A mostly β-stranded surface poses an awkward chemical problem for an antibody. Its exposed side chains mix greasy groups with charged ones, and any polar group that loses its water needs a new partner. The target here, a DUF11 domain-containing protein from Arthrobacter, offers such a surface. Every structure and outcome below comes from computed models of the complex, and none from measurement.

Target: MAGFFAHRGATEVAGISLVHMAGQESVAAGDLITFTAWILNATAEALTDVTLHLHSFTNEHGDQLGYRTEPPASEMIGRTLGPRQALKYHFSYVATERDVEEPGLLISALKANLVTPRQGRLFSECDALVSVAVSGAQPLTFQHS

Starting antibody Fv: VH: DVQLQESGPSLVKPSQTLSLTCSVTGDAHKLLLWSWIRKFPGNRLEYMGYVFQLGYTVYNPSLKSRISITRDTSKNQYYLDLNSVTTEDTATYYCANEDFDYWGQGTLVTVSA VL: DIVLTQSPATLSVTPGNSVSLSCRASQSIEDEFHWYQQKSHESPRLLIKAVSKLASGIPSRFSGSGSGTDFTLSINSVETEDFGMYFCQQDYGQHGTFGGGTKLEIK

In silico complex, binder last:
């Protein structure tokens, strides 16, 4: 499974998948973005030290953004994940006026790190993308109707 | 659009396994997971569990010893098995997508001797 | 399990009046909170996603608010088509849970 350039992406390494999605494809300033991530274990073995890292979150200015809400560290670090099971994580963000000053993409990047019995420590990365646009206080130009 | 349809028996005897099928039609290419929910007499809803299109599952712990949710992606079908049923399992059973914006019409299953 | 407690269990209203329905979570669930409507003989229908975002096709007389553990569904100027059951739901946990429901009925 390969990651896609969309509001959701996925990566797969050795039967373990990291899935990351945004609930919104596009937003304007003041809009809420809801993110979800899963770590999926398709193997017959239990995984240990399962850790989700919030790798980066950026806008077109190159600002490092902070999520409005995110899971507590105890839920993201050092988990055990049994065979054929999944872990779910939630994040949120409210788009700002500064984000929309440079229209384009907000990029939420996650990294998973874990230990398998057979292959040792594995890493996986995955992105979720959200488009931002200017929220007009100005009259909209009518183009097609 | 996406349409979901539950099917299976309407009457099951205590101690048997309840088996239901959710059939999905339409353009579901963006949908990631499928859920089973039931509504008891008296209008209480219970989230039973979900399965990813890739086969991973998450179950309500109260059901974990009795529930199995599986899928056949070639048929676009998702299955619920609930073992060792009792009259307390009498309910209308629904399937739904990850955002719960598509639901099946529901199927009433009565557990009675 | 994360418990959602809805109140009141039944709410009687004359069409044209406004109402508010309450849902309280047993722990903070952040923004992973949703509202559903179920009319007689129909499947549940998503009304509001993520506390306050109206689902596609939902009239603007519906609105949602709240944060943390306390959430409210408001219906401004209730219409006869609005009578039925209303459920809150969270999917913050590893599996979702529903509230016990509020029946909205004609006064």

Numbering runs sequentially along each chain, and antibody residues carry a VH or VL label. Each mutant is built on, and compared with, the best design so far, called the parent. The first parent is the starting Fv, which the models cannot place reliably on the target.

What does VH Y50L+F52T do in CDR-H2?

Prediction: The mutant ranks about level with the parent and is not kept. Two aromatic rings give way to smaller side chains, but neither design has a trustworthy pose, so there are no contacts to compare.

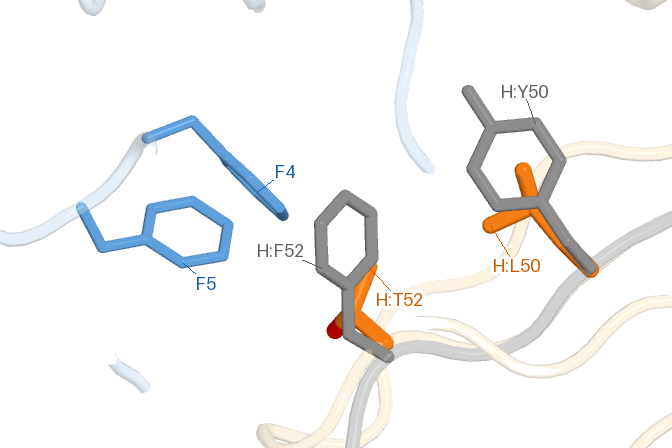
VH Y50L+F52T near target F4 and F5, with the old binder laid onto the new pose; old side chains are gray, new ones orange and target residues blue. In every panel, a dashed line is a polar contact in that particular model; the text follows the consensus of the predictions, so the two can differ.

How does VL D31M fare in CDR-L1?

Prediction: Computed binding is essentially unchanged. Swapping a negative charge for a flexible, greasy side chain leaves the placement uncertain, and the parent stays.

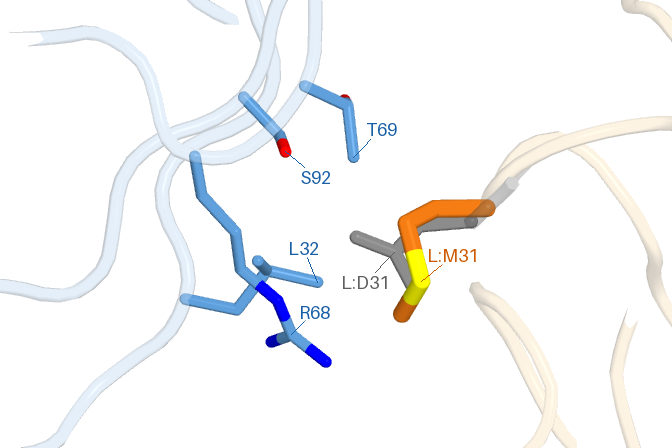
VL D31M with target L32, R68, T69 and S92.

What about VH Y50L+Y56K in CDR-H2?

Prediction: This pair ranks lower. The loop loses two tyrosines and gains a positive charge, but without a reliable pose neither mutation can be singled out.

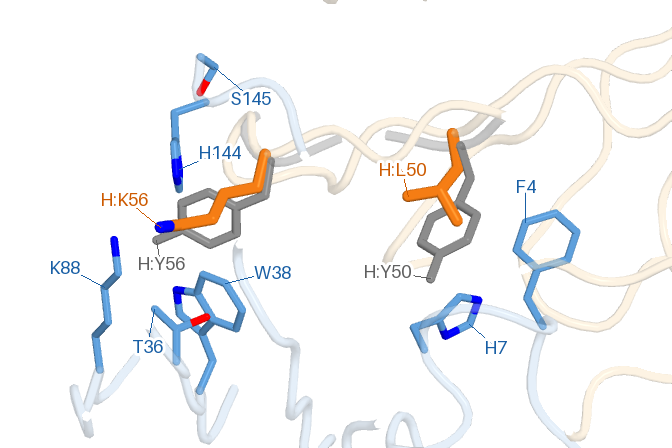
VH Y50L+Y56K near target T36, W38 and K88, with the old binder laid onto the new pose.

What happens with VH F52Y+VL D31E?

Prediction: The mutant is predicted to bind worse. Both changes are conservative, one adding a hydroxyl and the other lengthening an acid, and the unsettled pose offers no explanation.

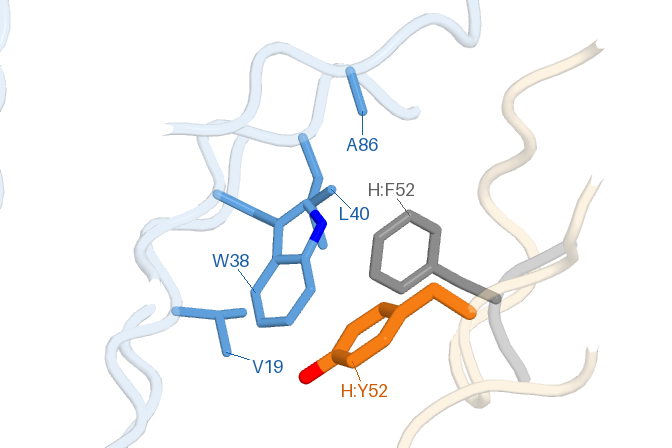
VH F52Y with target V19, W38, L40 and A86.

How does VL Q94D play out in CDR-L3?

Prediction: Computed binding goes down. A neutral amide becomes a shorter, charged side chain, with no dependable contacts before or after to say why that matters.

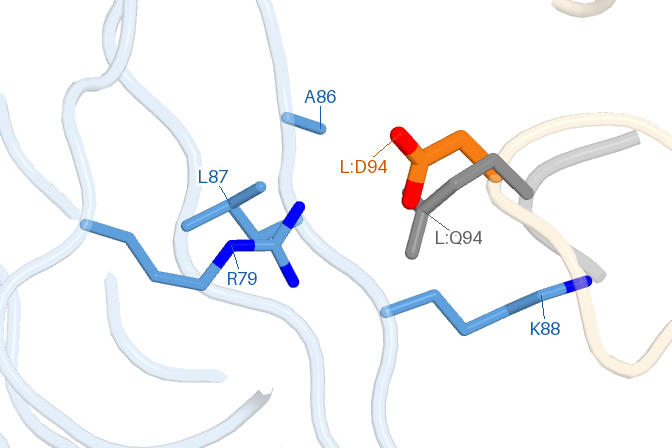
VL Q94D with target R79, A86, L87 and K88.

And VH F52E on its own?

Prediction: It ranks below the parent, which is still the starting design. An acid replaces a hydrophobic ring, and the binding site remains unresolved.

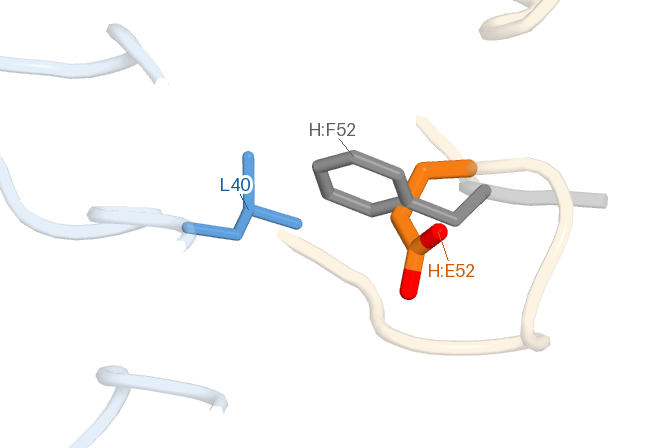
VH F52E near target L40, with the old binder laid onto the new pose.

What does VH L54F+Y56F do in CDR-H2?

Prediction: The mutant is predicted to bind far better and becomes the parent. The Fv now takes up a well-defined position. VH F54 lies against target S17, V19 and L40, while VH F56 covers L40, N41, A42 and the stretch from R84 to A86.

The rings share L40 on a patch rich in aliphatic side chains. Plausibly, phenylalanine covers more of it than leucine can and has no hydroxyl to strip of water, as tyrosine does. The mutations arrive together, so the credit belongs to the pair.

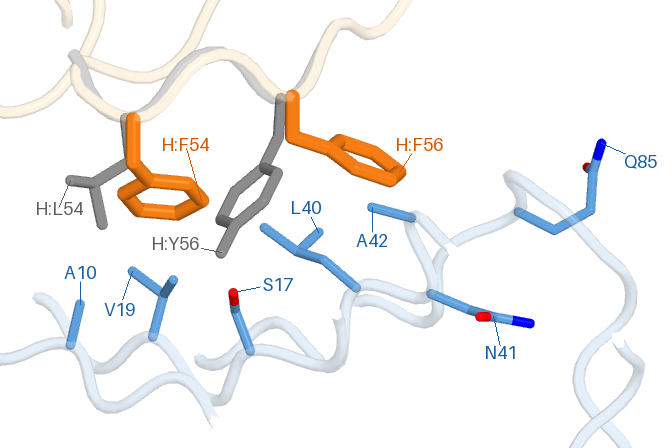
VH L54F+Y56F with target S17, V19, L40, N41, A42 and Q85, the old binder laid onto the new pose.

What about VL D31E+S56P, in CDR-L1 and CDR-L2?

Prediction: The ranking hardly moves, and neither mutation is carried forward. Like the aspartate, VL E31 touches target L32 and forms a salt bridge with R68, so either length of acid seems to reach. VL position 56 makes no lasting contact as serine or proline.

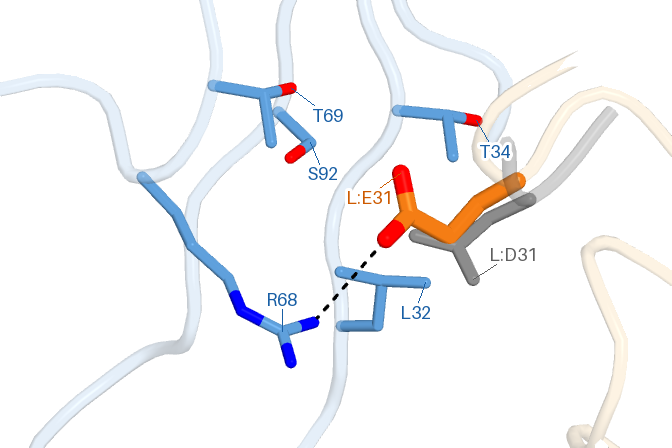
VL D31E with target L32, T34, R68, T69 and S92.

How does VH D99Q fare in CDR-H3?

Prediction: Computed binding holds steady, and so does the parent. The aspartate's salt bridge to target R8 is gone, and glutamine only grazes R8 and M21 to G23. Contacts around target W38 also reshuffle: VH L33 joins, VH V58 leaves, and VH Y50 trades packing for a hydrogen bond. The bridge may be worth little, since exposed charges are already well served by water.

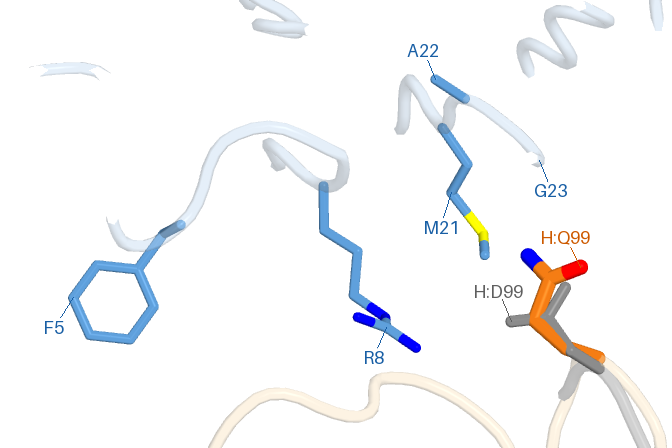
VH D99Q with target R8, M21, A22 and G23.

What comes of VH L31I+D99W, in CDR-H1 and CDR-H3?

Prediction: This mutant ranks about the same and is set aside. VH position 31 loses its faint touch on target R8. Tryptophan gives up the R8 salt bridge and rests on M21 and G23, with the same reshuffling around W38. The extra bulk brings no evident net gain.

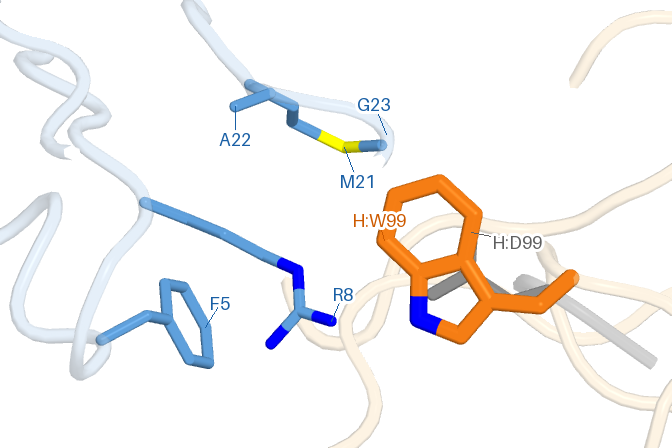
VH D99W with target R8, M21, A22 and G23.

What does VL E32Y do in CDR-L1?

Prediction: It is predicted to strengthen binding, and the mutant becomes the parent. The glutamate only leaned on target H90. Tyrosine keeps that contact, extends over T34 and F35, and hydrogen bonds to the backbone of F35 and F91. The likely advantage is that the ring covers strand surface while holding its hydroxyl where backbone groups can meet it.

Elsewhere, VH K30 gains a salt bridge with target E25, and VL K53 meets target D31. VH L33 settles against W38 as VH Y50, VH V58 and VL Q94 leave it.

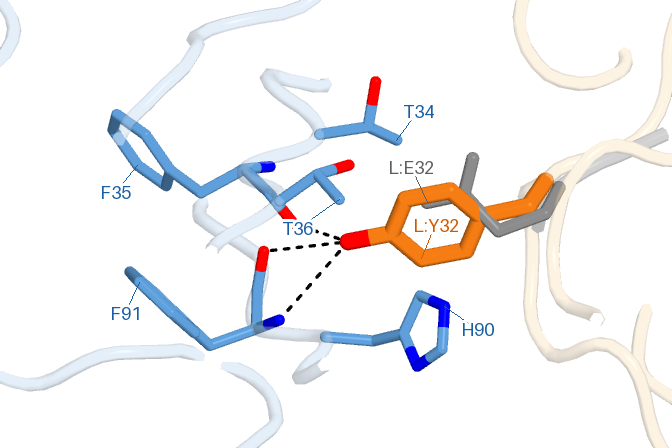
VL E32Y with target T34, F35, T36, H90 and F91.

What about VL F33L, next door?

Prediction: No real change in computed binding, so the parent stays. Neither side chain engages the target steadily. The contacts of VH L33 with target W38 and of VL K53 with target D31 drop out at no apparent cost.

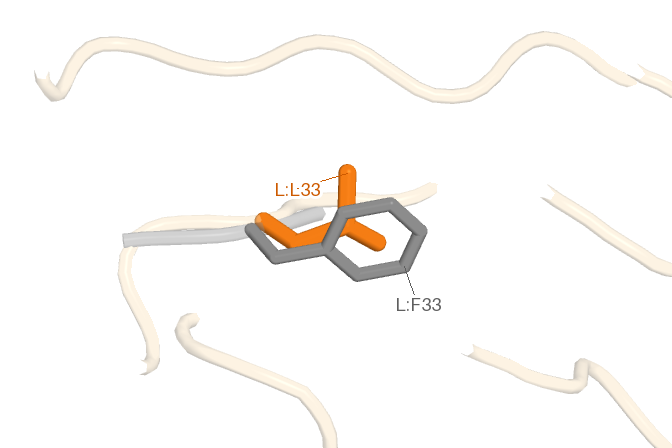
VL F33L, with no target residue close enough to draw.

How does VH D99S play out in CDR-H3?

Prediction: It ranks alongside the parent without replacing it. Serine loses the salt bridge to target R8 and makes no regular contact of its own. The position looks tolerant, perhaps because neighbouring VH E98 also pairs with R8.

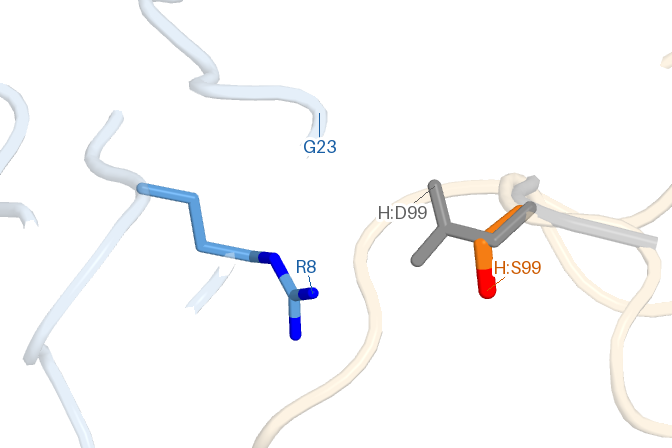
VH D99S with target R8 and G23.

What happens with VH L31G+VL Y32L?

Prediction: The pair is predicted to weaken binding and is dropped. VL L32 still reaches target H90 but loses the tyrosine's contacts with T34 and F35 and its backbone hydrogen bonds. VH position 31 skims R8 before and after.

The missing tyrosine is the likelier cause, though glycine may contribute by loosening CDR-H1. In that loop, VH K30 trades its E25 salt bridge for a backbone hydrogen bond with R8, and VH L32 shifts from G9 toward V19 and W38.

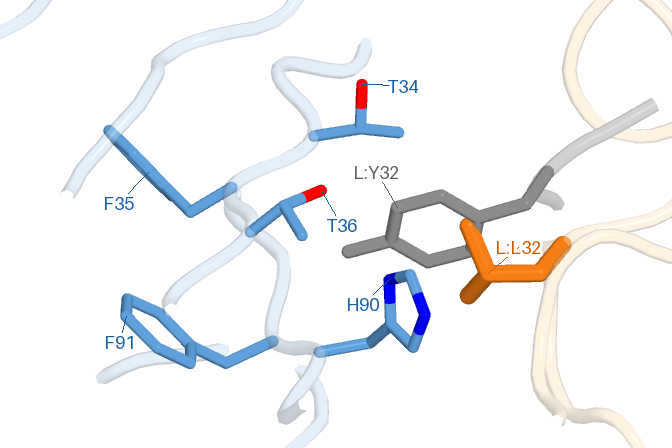
VL Y32L with target T34, F35, T36, H90 and F91.

And VH L31V+F52S, in CDR-H1 and CDR-H2?

Prediction: Computed binding goes down sharply, and the parent stays. VH F52 sat against target V19, W38 and L40, whereas serine merely brushes L40. VH V31 loses a marginal contact with R8. Around them, VH F54 slips off V19, VH L32 leaves M21, and the bridge from VH K30 to E25 breaks.

A small polar residue probably leaves a hole in the hydrophobic cluster, although the mutations are not separated. The earlier VH Y50L+F52T mutant showed no such drop, but its parent had no settled interface to lose.

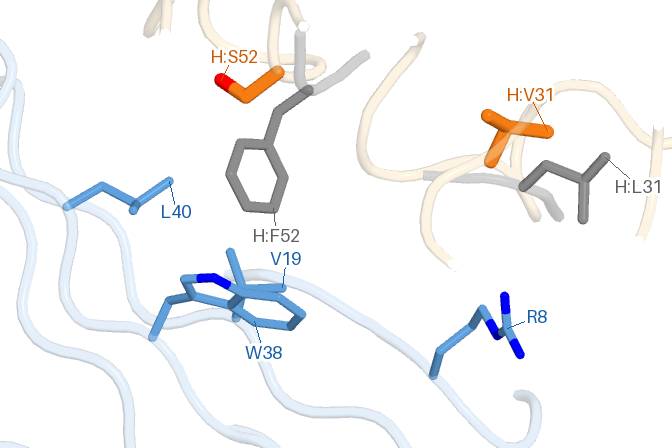
VH L31V+F52S with target R8, V19, W38 and L40.

What does VH L32Y do in CDR-H1?

Prediction: The ranking stays about where it was, and the mutation is not kept. Leucine touches target R8, G9 and M21, while tyrosine keeps R8 and M21 and exchanges G9 for A10 and V19. VH K30 gains a backbone hydrogen bond with R8, but VH L33 and VL K53 lose contacts. The gains and losses may simply cancel.

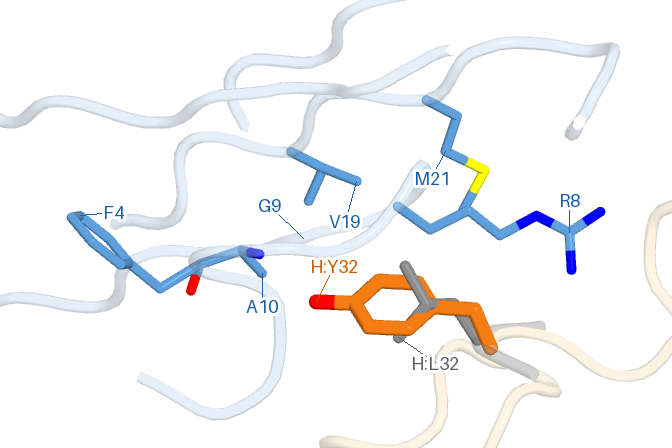
VH L32Y with target R8, G9, A10, V19 and M21.

The best design overall carries VH L54F+Y56F and VL E32Y. It ranks far above the start and has a confidently predicted interface.

Final Fv: VH: DVQLQESGPSLVKPSQTLSLTCSVTGDAHKLLLWSWIRKFPGNRLEYMGYVFQFGFTVYNPSLKSRISITRDTSKNQYYLDLNSVTTEDTATYYCANEDFDYWGQGTLVTVSA VL: DIVLTQSPATLSVTPGNSVSLSCRASQSIEDYFHWYQQKSHESPRLLIKAVSKLASGIPSRFSGSGSGTDFTLSINSVETEDFGMYFCQQDYGQHGTFGGGTKLEIK

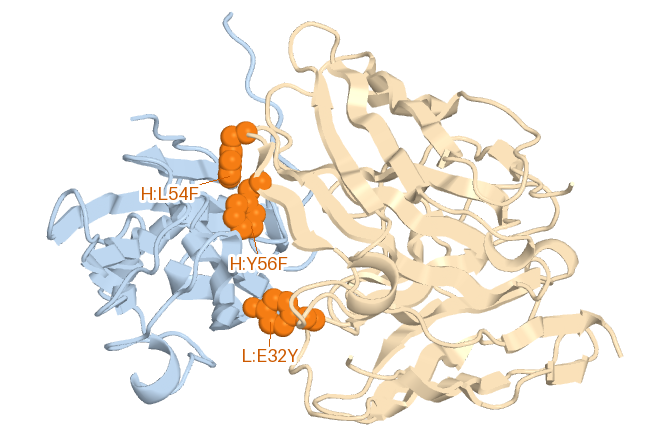
The final complex, with the target pale blue, the binder pale orange and the side chains that differ from the start as orange spheres.

The predictions favor two anchors on this target. One is a cluster of phenylalanines at VH 52, 54 and 56, covering the hydrophobic patch formed by target V19, W38 and L40. The other is tyrosine at VL 32, with its ring against T34, F35 and H90 and hydrogen bonds to the target backbone. VH L32 and L33 add greasy contacts, and CDR-L3 hydrogen bonds along target A86, K88 and H90.

Complementary charges surround these anchors: VH E98 and D99 face target R8, VL D31 faces R68, VH K30 faces E25, and VL K53 faces target D31. VH 99 accepts very different side chains and VL 31 takes either acid, with no predicted gain. The changes to avoid are those that accompany predicted losses at the anchors: serine or an acid at VH 52, and a side chain at VL 32 that lacks tyrosine's reach and hydroxyl.